The binder covers a surface of short strands and loops on a RanBP2-type domain-containing protein from Fusarium, where exposed hydrophobic side chains lie among lysines and arginines.

Target sequence, possibly a single domain of the protein: MPLMERTTTVRDDHTHWKCVRPERNGGFCNTTMNMWENQCRKCAAIREPRFAFAMTREGHKLGVLGSVDIDNVEMWHYELET

Starting binder, a 122-residue nanobody: EVQLVESGGGLVQPGGSLTLSCAASGFASSPDIVAWYRQAPGKKRELVAGIIDFGFTYYADSVKGRFTISRDNAKNSVYLQMNSLRAEDTAVYYCAADSASGYSTSGDDTYWGQGTLVTVSS

Predicted starting complex, target first:
Amino acid sequence: MPLMERTTTVRDDHTHWKCVRPERNGGFCNTTMNMWENQCRKCAAIREPRFAFAMTREGHKLGVLGSVDIDNVEMWHYELET
Amino acid sequence: EVQLVESGGGLVQPGGSLTLSCAASGFASSPDIVAWYRQAPGKKRELVAGIIDFGFTYYADSVKGRFTISRDNAKNSVYLQMNSLRAEDTAVYYCAADSASGYSTSGDDTYWGQGTLVTVSS
């Protein structure tokens, strides 16, 4: 398992996110949004832990949304490069 | 060619256990997301459990505490451990996978296995 950094600070290269929510009858949402959009344009879900991948603009996966607190502060889990 | 192959289905008594396997091949790298679905006769296919890259898992309420999903990336395989099986778990079980790479504009990148039958009967 890769080493992960947990932070509320959004990385400069984390410009996008991908909704990976499972669909009820099969498949996955798999829709990419800019980080300023907190709602998936396909399934209308507000991004939520486990189901939002952190993405670069080039489409590289950086990590995943780990938690959202009561004040809506997002904790991102980023894979550390070695 | 991308392929998913389920195995491990069979006939089991109520309260018994089975382990299902989903072996993936043909992906450039391990799939980023894998889920098990099931379909009982006369019912719509339903989500059972899933595993997401970085170790997150999720379960349908009906299987929580009884089923466990796990991954072995070295074997490019995902497993569903099913314990305390009940008659209502009888279904064809399918795995679905997606790499979640790049800018996907649709869910059309989902790959499906052929299914494995689980029958829970006295």
């Amino acid at each position: 398992m890769p080493l992960m950094e947990r932070t509320t600070t959004v990385r400069d290269d984390h410009t996008h996110w991908k909704c990976v929510r499972p669909e009820r009858n099969g498949g996955f949402c798999n829709t990419t949004m800019n980080m300023w959009e907190n709602q998936c344009r396909k399934c209308a879900a507000i991004r939520e832990p486990r189901f939002a991948f952190a993405m670069t603009r080039e489409g590289h996966k950086l990590g995943v949304l780990g938690s959202v607190d009561i004040d809506n502060v997002e904790m991102w889990h980023y894979e550390l490069e070695t | 060619e991308v392929q998913l192959v389920e195995s491990g289905g069979g006939l089991v008594q109520p309260g018994g256990s089975l382990t299902l396997s989903c072996a993936a091949s043909g992906f450039a790298s391990s799939p980023d997301i894998v889920a098990w679905y099931r379909q009982a006769p006369g019912k719509k296919r339903e989500l059972v459990a899933g595993i997401i890259d970085f170790g997150f898992t999720y379960y349908a309420d009906s299987v929580k505490g009884r089923f466990t999903i796990s991954r072995d990336n070295a074997k490019n395989s995902v497993y569903l451990q099913m314990n305390s099986l009940r008659a209502e778990d009888t279904a064809v079980y399918y795995c679905a996978a997606d790499s979640a790479s790049g800018y996907s504009t649709s869910g059309d990148d989902t790959y499906w296995g052929q299914g494995t039958l689980v029958t829970v009967s006295s």

All structures and binding effects here are computed, and none is measured. Numbering runs sequentially along each chain, without an antibody scheme. Each round mutates the parent sequence, meaning the best design so far. Mutated residues are always the binder's, and the residues they contact are the target's.

Problem: In the binder, D53 (CDR2) forms a salt bridge with target K61, and Y103 (CDR3) rests on T32. Does D53S+Y103P push predicted affinity up or down?

Solution: Down, so the parent sequence stays. S53 only grazes target F53 and K61, and P103 finds no lasting partner. Either loss could be responsible.

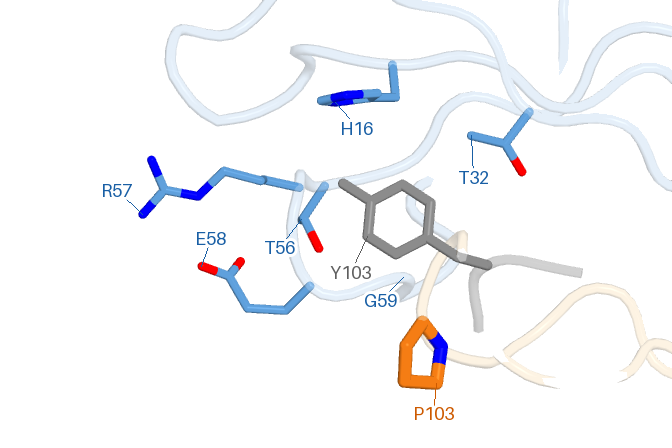
Y103P near target H16, T32 and R57, with the old side chain gray, the new one orange and target residues blue. Here and below, any dashes link polar atoms that lie close in one sampled model; the description keeps to bonds found in a majority of the models.

Problem: In CDR3, G102 hydrogen-bonds through its backbone to target K18 and G59, while D109 has no stable contact. Does G102W+D109T hurt predicted binding?

Solution: No, it's essentially neutral, and it is not kept. W102 loses those bonds while T109 gains one to target N30, so the effects may cancel.

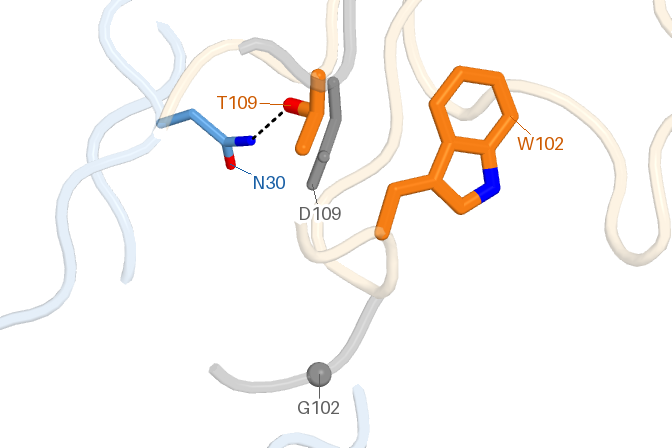
G102W+D109T near target N30, with the old binder laid onto the new pose.

Problem: In CDR2, F54 lies against target M4, K61, G63, V64 and E79, and the T57 backbone bonds to R50. Tell me plainly whether F54V+T57Y helps or harms modelled binding.

Solution: Harms. V54 contacts only target P2, and Y57 loses the bond to R50. Valine is probably too short to fill the ring's place, though either mutation may contribute.

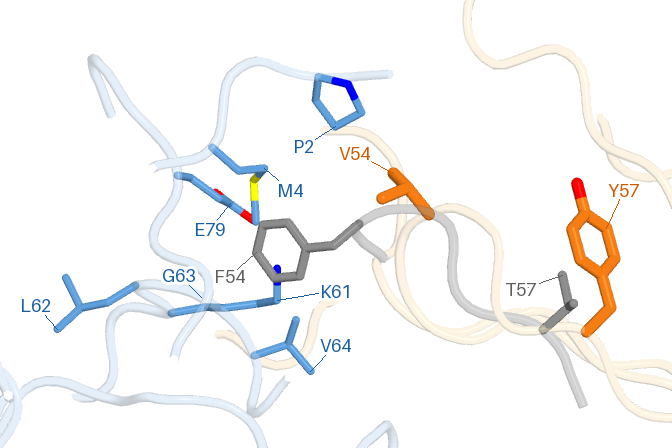
F54V+T57Y with target P2, M4, K61, V64 and E79.

Problem: A35 (CDR1) and T110 (CDR3) both meet target F28, and T110 also meets G27. Evaluate A35V+T110Y: is the predicted binder better, worse or equivalent?

Solution: Worse. Both keep their partners, but binder Y37 loses target N25, and binder G102 its bond to G59. The added bulk may nudge the nanobody out of position.

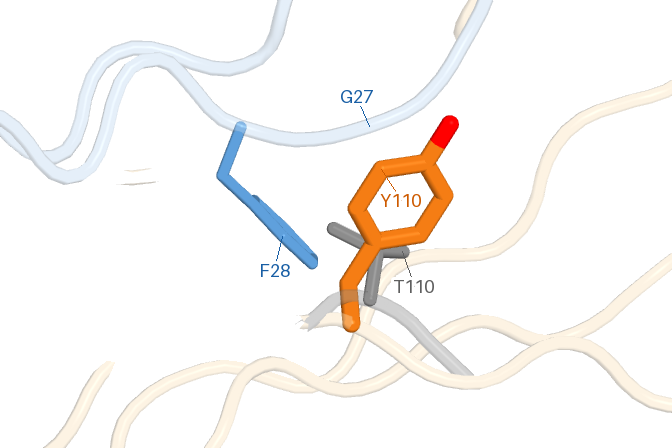
T110Y beside target G27 and F28.

Problem: Binder F54 covers the patch around target V64, and Y103 touches T32. Does F54M+Y103W move expected affinity up or down?

Solution: Down. M54 trades target K61 for H77, while W103 adds H16 and a bond to the R57 backbone. Binder D53 now lies near the like-charged target E79. That repulsion and the missing ring at 54 may outweigh the gains.

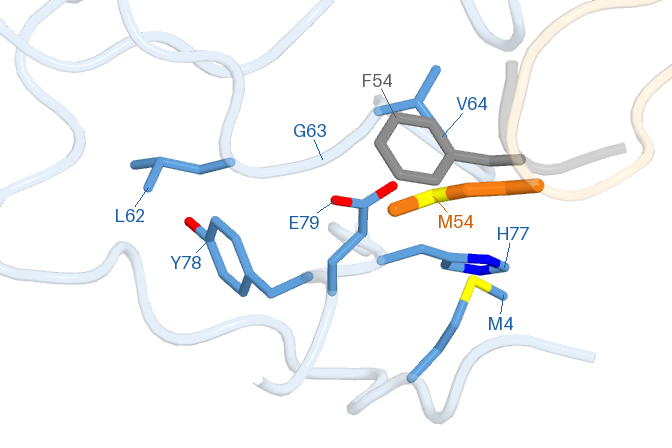
F54M among target M4, V64, H77 and E79.

Problem: F56 (CDR2) leans on target R50 and V64, and binder Y103 on T32. Before F56S+Y103F goes on an order sheet, is it predicted to hurt binding?

Solution: Yes, predicted binding suffers. F103 spreads across target H16, T32, E58 and G59, but S56 keeps only R50. Uncovering hydrophobic V64 is a plausible cost.

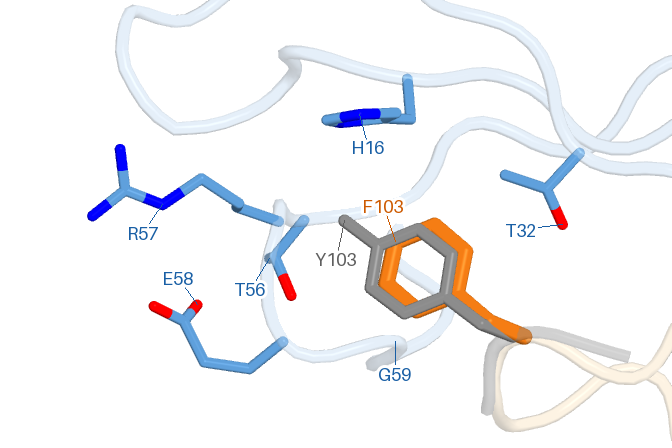
Y103F with target H16, T32, E58 and G59.

Problem: I33 (CDR1) contacts target V20 and F28, I52 (CDR2) contacts R50, F51 and F53, and S101 (CDR3) brushes K18 and G59. Does I33L+I52T+S101D help or harm computed binding?

Solution: Helps, and all three enter the parent sequence. L33 adds target F53, T52 retains only F53, and D101 hydrogen-bonds to the K61 backbone. The binder's S99 backbone also bonds to N30. A better hydrophobic fit and new polar anchors may both count, but their shares cannot be separated.

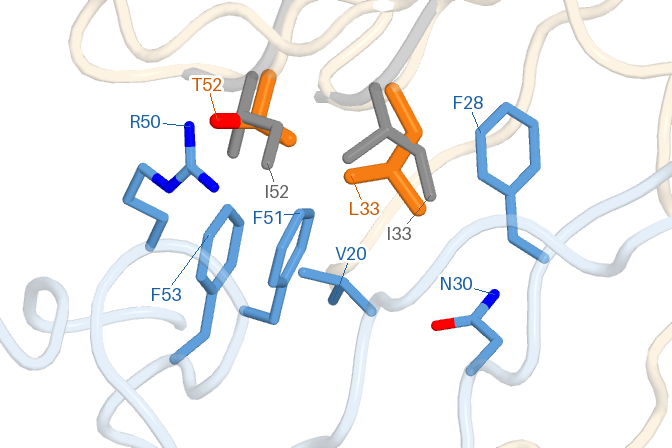
I33L+I52T with target V20, F28, R50, F51 and F53.

Problem: Binder F54 now includes target F53 in its patch, and its neighbour G55 skims M1. Evaluate F54N+G55A: better, worse or equivalent in predicted binding?

Solution: Far worse. The variant cannot be placed reliably, so its contacts are unknown. Polar asparagine probably replaces the ring poorly, and alanine may restrict a turn that relies on glycine.

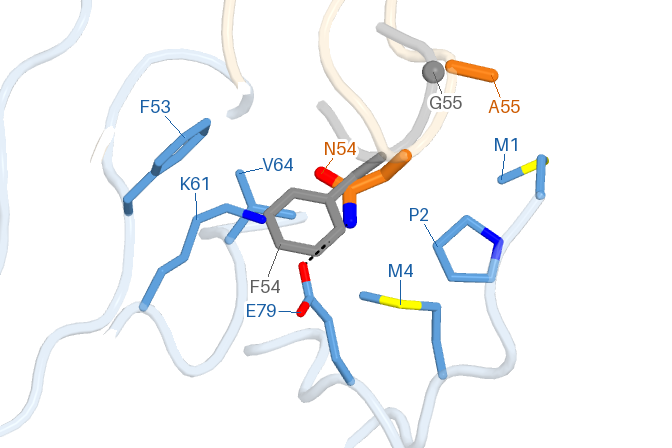
F54N+G55A with target M1, M4, F53, K61 and V64.

Problem: Binder F54 occupies that same patch, G102 bonds to target K18 and G59, and T110 meets G27 and F28. Does F54Y+G102T+T110I send predicted affinity up or down?

Solution: Down. Y54 keeps the patch, adding target P2 and a hydrogen bond to E79, and I110 keeps its partners. T102 loses the backbone bonds, but a similar loss was tolerated with G102W+D109T, so the contacts leave the cause unclear.

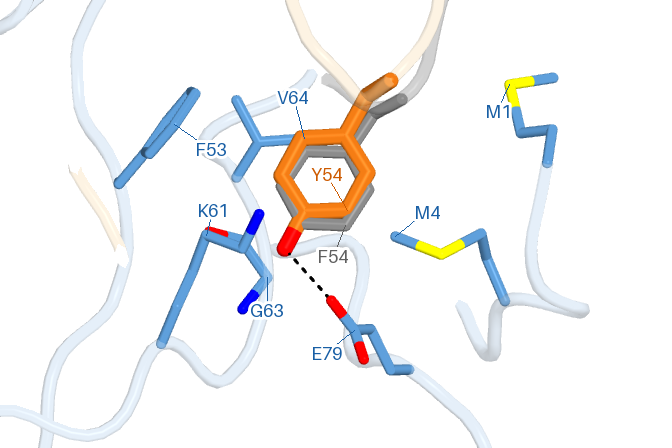
F54Y among target M4, F53, K61, V64 and E79.

Problem: Binder F54 reaches target F53 and K61, while S104 (CDR3) lightly touches K18, N30 and T32. Would F54L+S104R hurt modelled binding?

Solution: Yes, it suffers. R104 rests on target N30, but L54 loses F53 and K61. Binder D53 again nears target E79, and binder A100 loses its bond to K18. Leucine may lack the broad, flat face this patch seems to prefer.

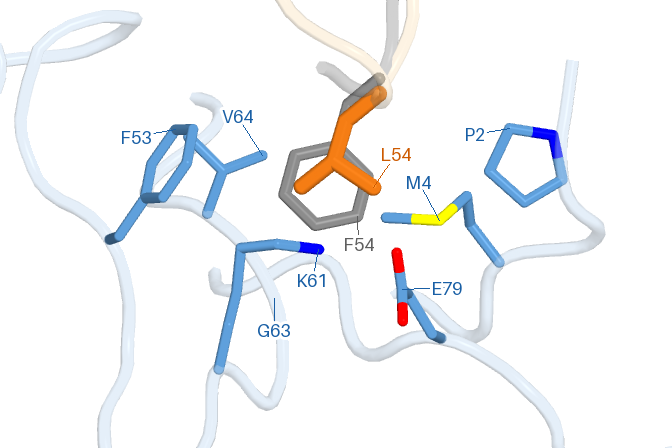
F54L among target M4, F53, K61, V64 and E79.

Problem: Binder D53 pairs with target K61, while A96 and A97 (CDR3) graze F28. Tell me plainly whether D53Y+A96V+A97L helps or harms predicted binding.

Solution: Harms, severely. Y53 lies against target F53 and K61 without the salt bridge, and V96 presses on F28. Binder D32 gains a salt bridge to K18, but binder L33, Y37 and S99 all lose contacts. The larger side chains may be forcing the interface to rearrange.

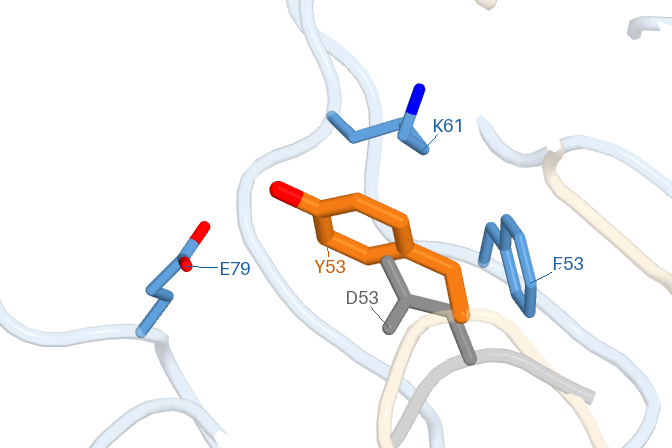
D53Y beside target F53, K61 and E79.

Problem: V34 (CDR1) skims target F28, the binder's S99 backbone bonds to N30, and its Y103 rests on H16 and T32. Evaluate V34A+S99K+Y103R: a better, worse or equivalent predicted binder?

Solution: About equivalent, so the parent sequence stands. A34 and K99 preserve the old contacts, R103 bonds to the target's R57 backbone, and binder A100 loses its bond to K18. Position 99 probably tolerates change because it binds through its backbone.

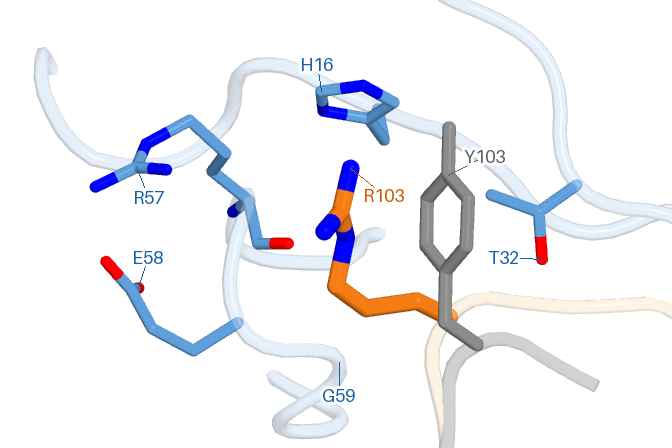
Y103R near target H16, T32 and R57.

Problem: Binder A97 sits at the fringe of target F28, and T110 covers G27 and F28. Does A97K+T110L push computed affinity up or down?

Solution: Far down, with no dependable binding arrangement to inspect. Position 97 typically faces into the nanobody, so lysine might disturb the base of CDR3.

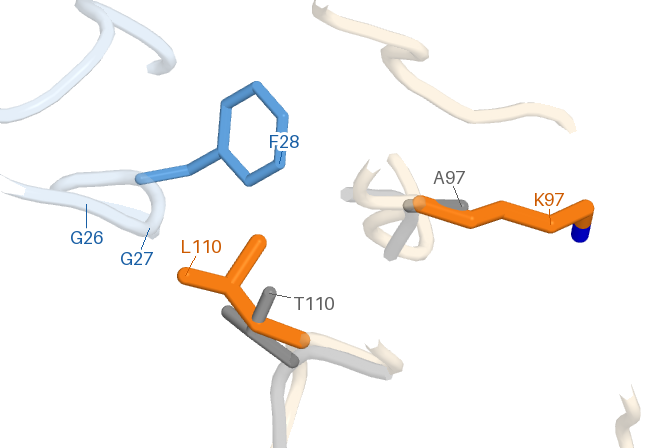
A97K+T110L near target G26, G27 and F28, with the variant laid onto the earlier design's pose.

Problem: D32 (CDR1) forms a salt bridge with target K61, and binder Y103 contacts H16 and T32. Is D32K+Y103L expected to hurt binding?

Solution: Yes, predicted binding suffers badly, and the binder's placement becomes uncertain. Reversing the charge beside target K61 plausibly turns attraction into repulsion, although Y103L may contribute.

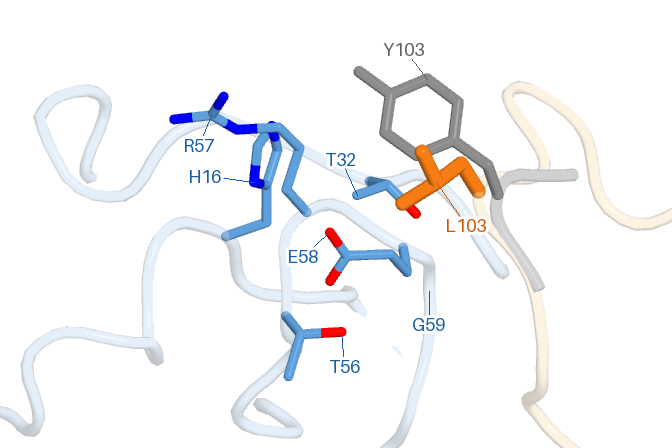
Y103L with target H16, T32 and R57.

Problem: Binder L33 contacts target V20, F28 and F53, and T52 also contacts F53. Does L33K+T52M help or harm modelled binding?

Solution: Harms. K33 loses target F53 and bonds to N30, which loses its bond to binder S99. M52 adds target V20. Putting a charge against this hydrophobic patch is a likely penalty.

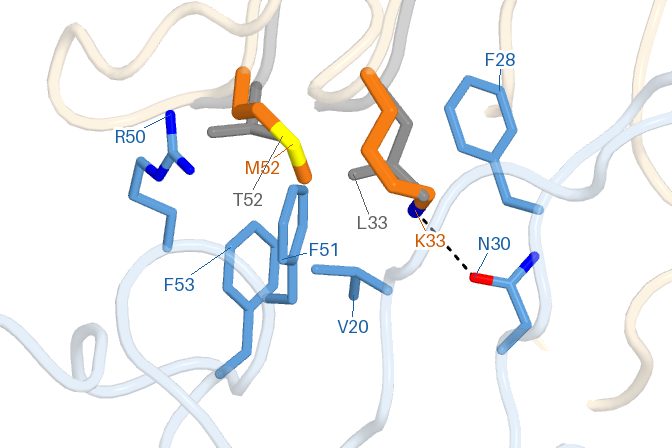
L33K+T52M with target V20, F28, N30 and F53.

Problem: Binder F56 leans on target R50 and V64, and the S99 backbone bonds to N30. Evaluate F56Y+S99N: is predicted binding better, worse or equivalent?

Solution: Better, and both join the parent sequence. Y56 keeps the ring's contacts and adds a hydrogen bond to target H77, while N99 keeps the backbone bond. The new hydroxyl is a likely explanation, though it is not tested alone.

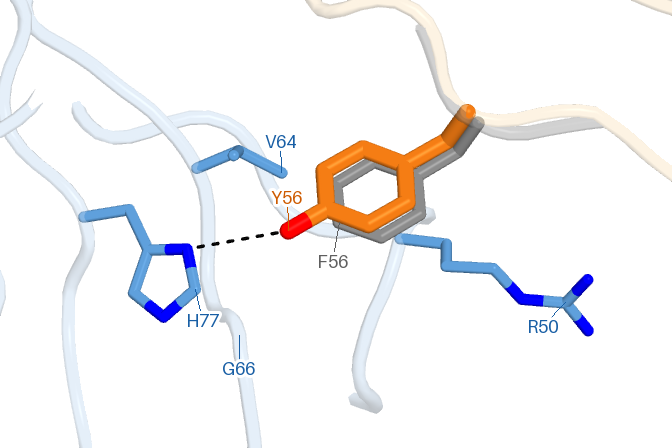
F56Y beside target R50, V64 and H77.

Problem: Binder D32 pairs with target K61, and Y56 engages R50, V64 and H77. Does D32I+Y56L take expected affinity up or down?

Solution: Far down, and no trustworthy complex emerges. Isoleucine cannot form a salt bridge and leucine has neither ring nor hydroxyl, so both anchors are probably weakened.

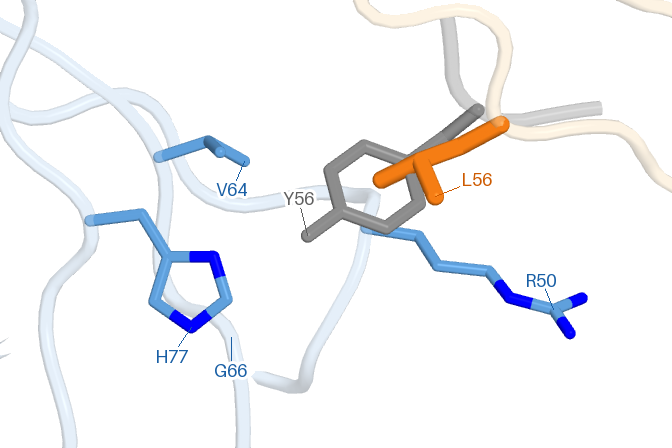
Y56L with target R50, V64 and H77.

Problem: Binder L33 spans target V20, F28 and F53, and D53 pairs with K61. Before L33I+D53N is ordered, does it hurt predicted binding?

Solution: Yes, greatly. I33 loses target F53, N53 loses the salt bridge, and binder N99 no longer bonds to N30. This suggests that leucine's shape matters at 33, though the lost charge may also count.

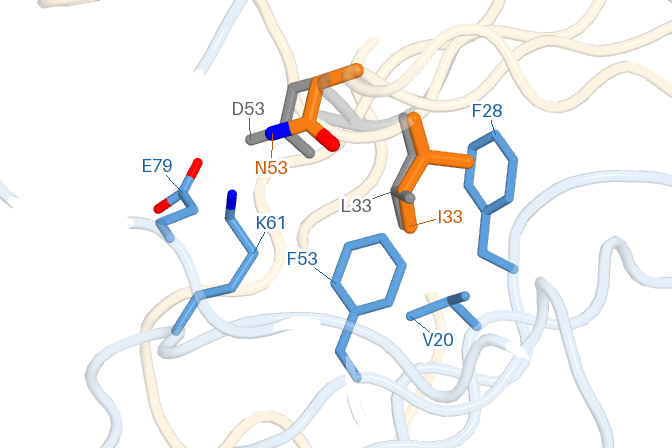
L33I+D53N with target V20, F28, F53 and K61.

Problem: Binder D53 still pairs with target K61, and Y103 rests on H16 and T32. Tell me plainly whether D53S+Y103P helps or harms this parent sequence's predicted binding.

Solution: Helps, and both are kept, although the same pair lost in the first round. S53 again only grazes target F53 and K61, but binder D101, absent then, now forms a salt bridge with K61. The P103 backbone bonds to target K18, and binder S104 meets T31. D101 may make D53 dispensable, while proline may steady the altered CDR3.

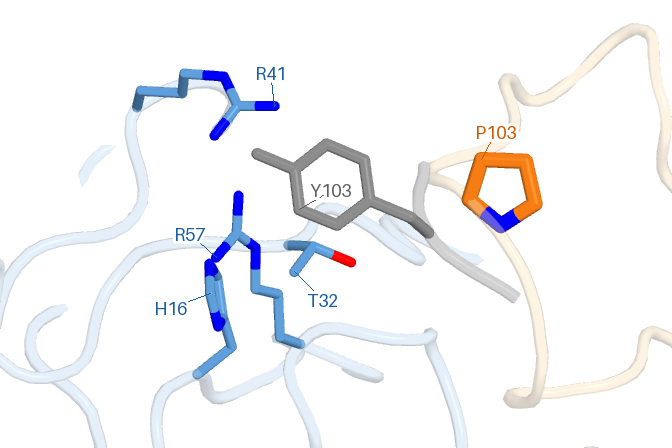
Y103P near target H16, T32, R41 and R57.

The best design overall carries I33L+I52T+D53S+F56Y+S99N+S101D+Y103P. It is predicted to bind far better than the starting nanobody, through a confidently modelled interface.

Final sequence: EVQLVESGGGLVQPGGSLTLSCAASGFASSPDLVAWYRQAPGKKRELVAGITSFGYTYYADSVKGRFTISRDNAKNSVYLQMNSLRAEDTAVYYCAADNADGPSTSGDDTYWGQGTLVTVSS

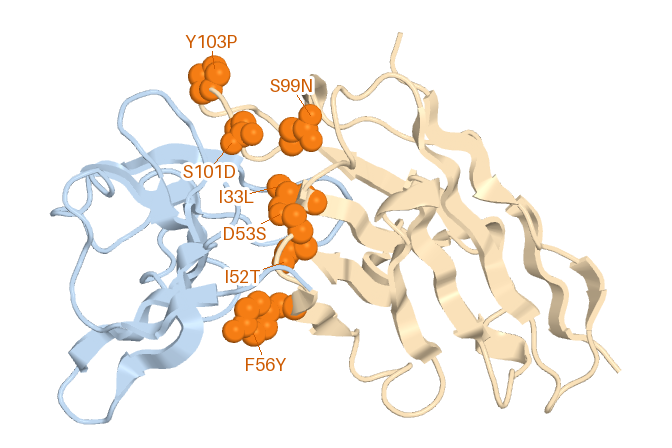
The whole final complex, with the target pale blue, the binder pale orange and side chains that differ from the start as orange spheres.

Against this target, the predictions favor aromatic anchors in CDR2: phenylalanine at 54 over target M4, F53, K61 and V64, and tyrosine at 56 against R50, V64 and H77. They favor leucine at 33 across target V20, F28 and F53, and aspartates around target K61, at binder 32 and either 53 or 101 depending on context.

The favored CDR3 bonds to target K18, N30 and G59 largely through its backbone, while binder framework residues Y37, R45, L47 and W112, never varied here, hold the target loop from P22 to G27. The predictions argue against replacing F54, shrinking 56, removing the acid at 32, putting lysine at 33, or enlarging 35, 96, 97 and 110 around target F28. Each of these preferences is inferred from combined mutations, and the same mutations can fare differently in a different parent sequence.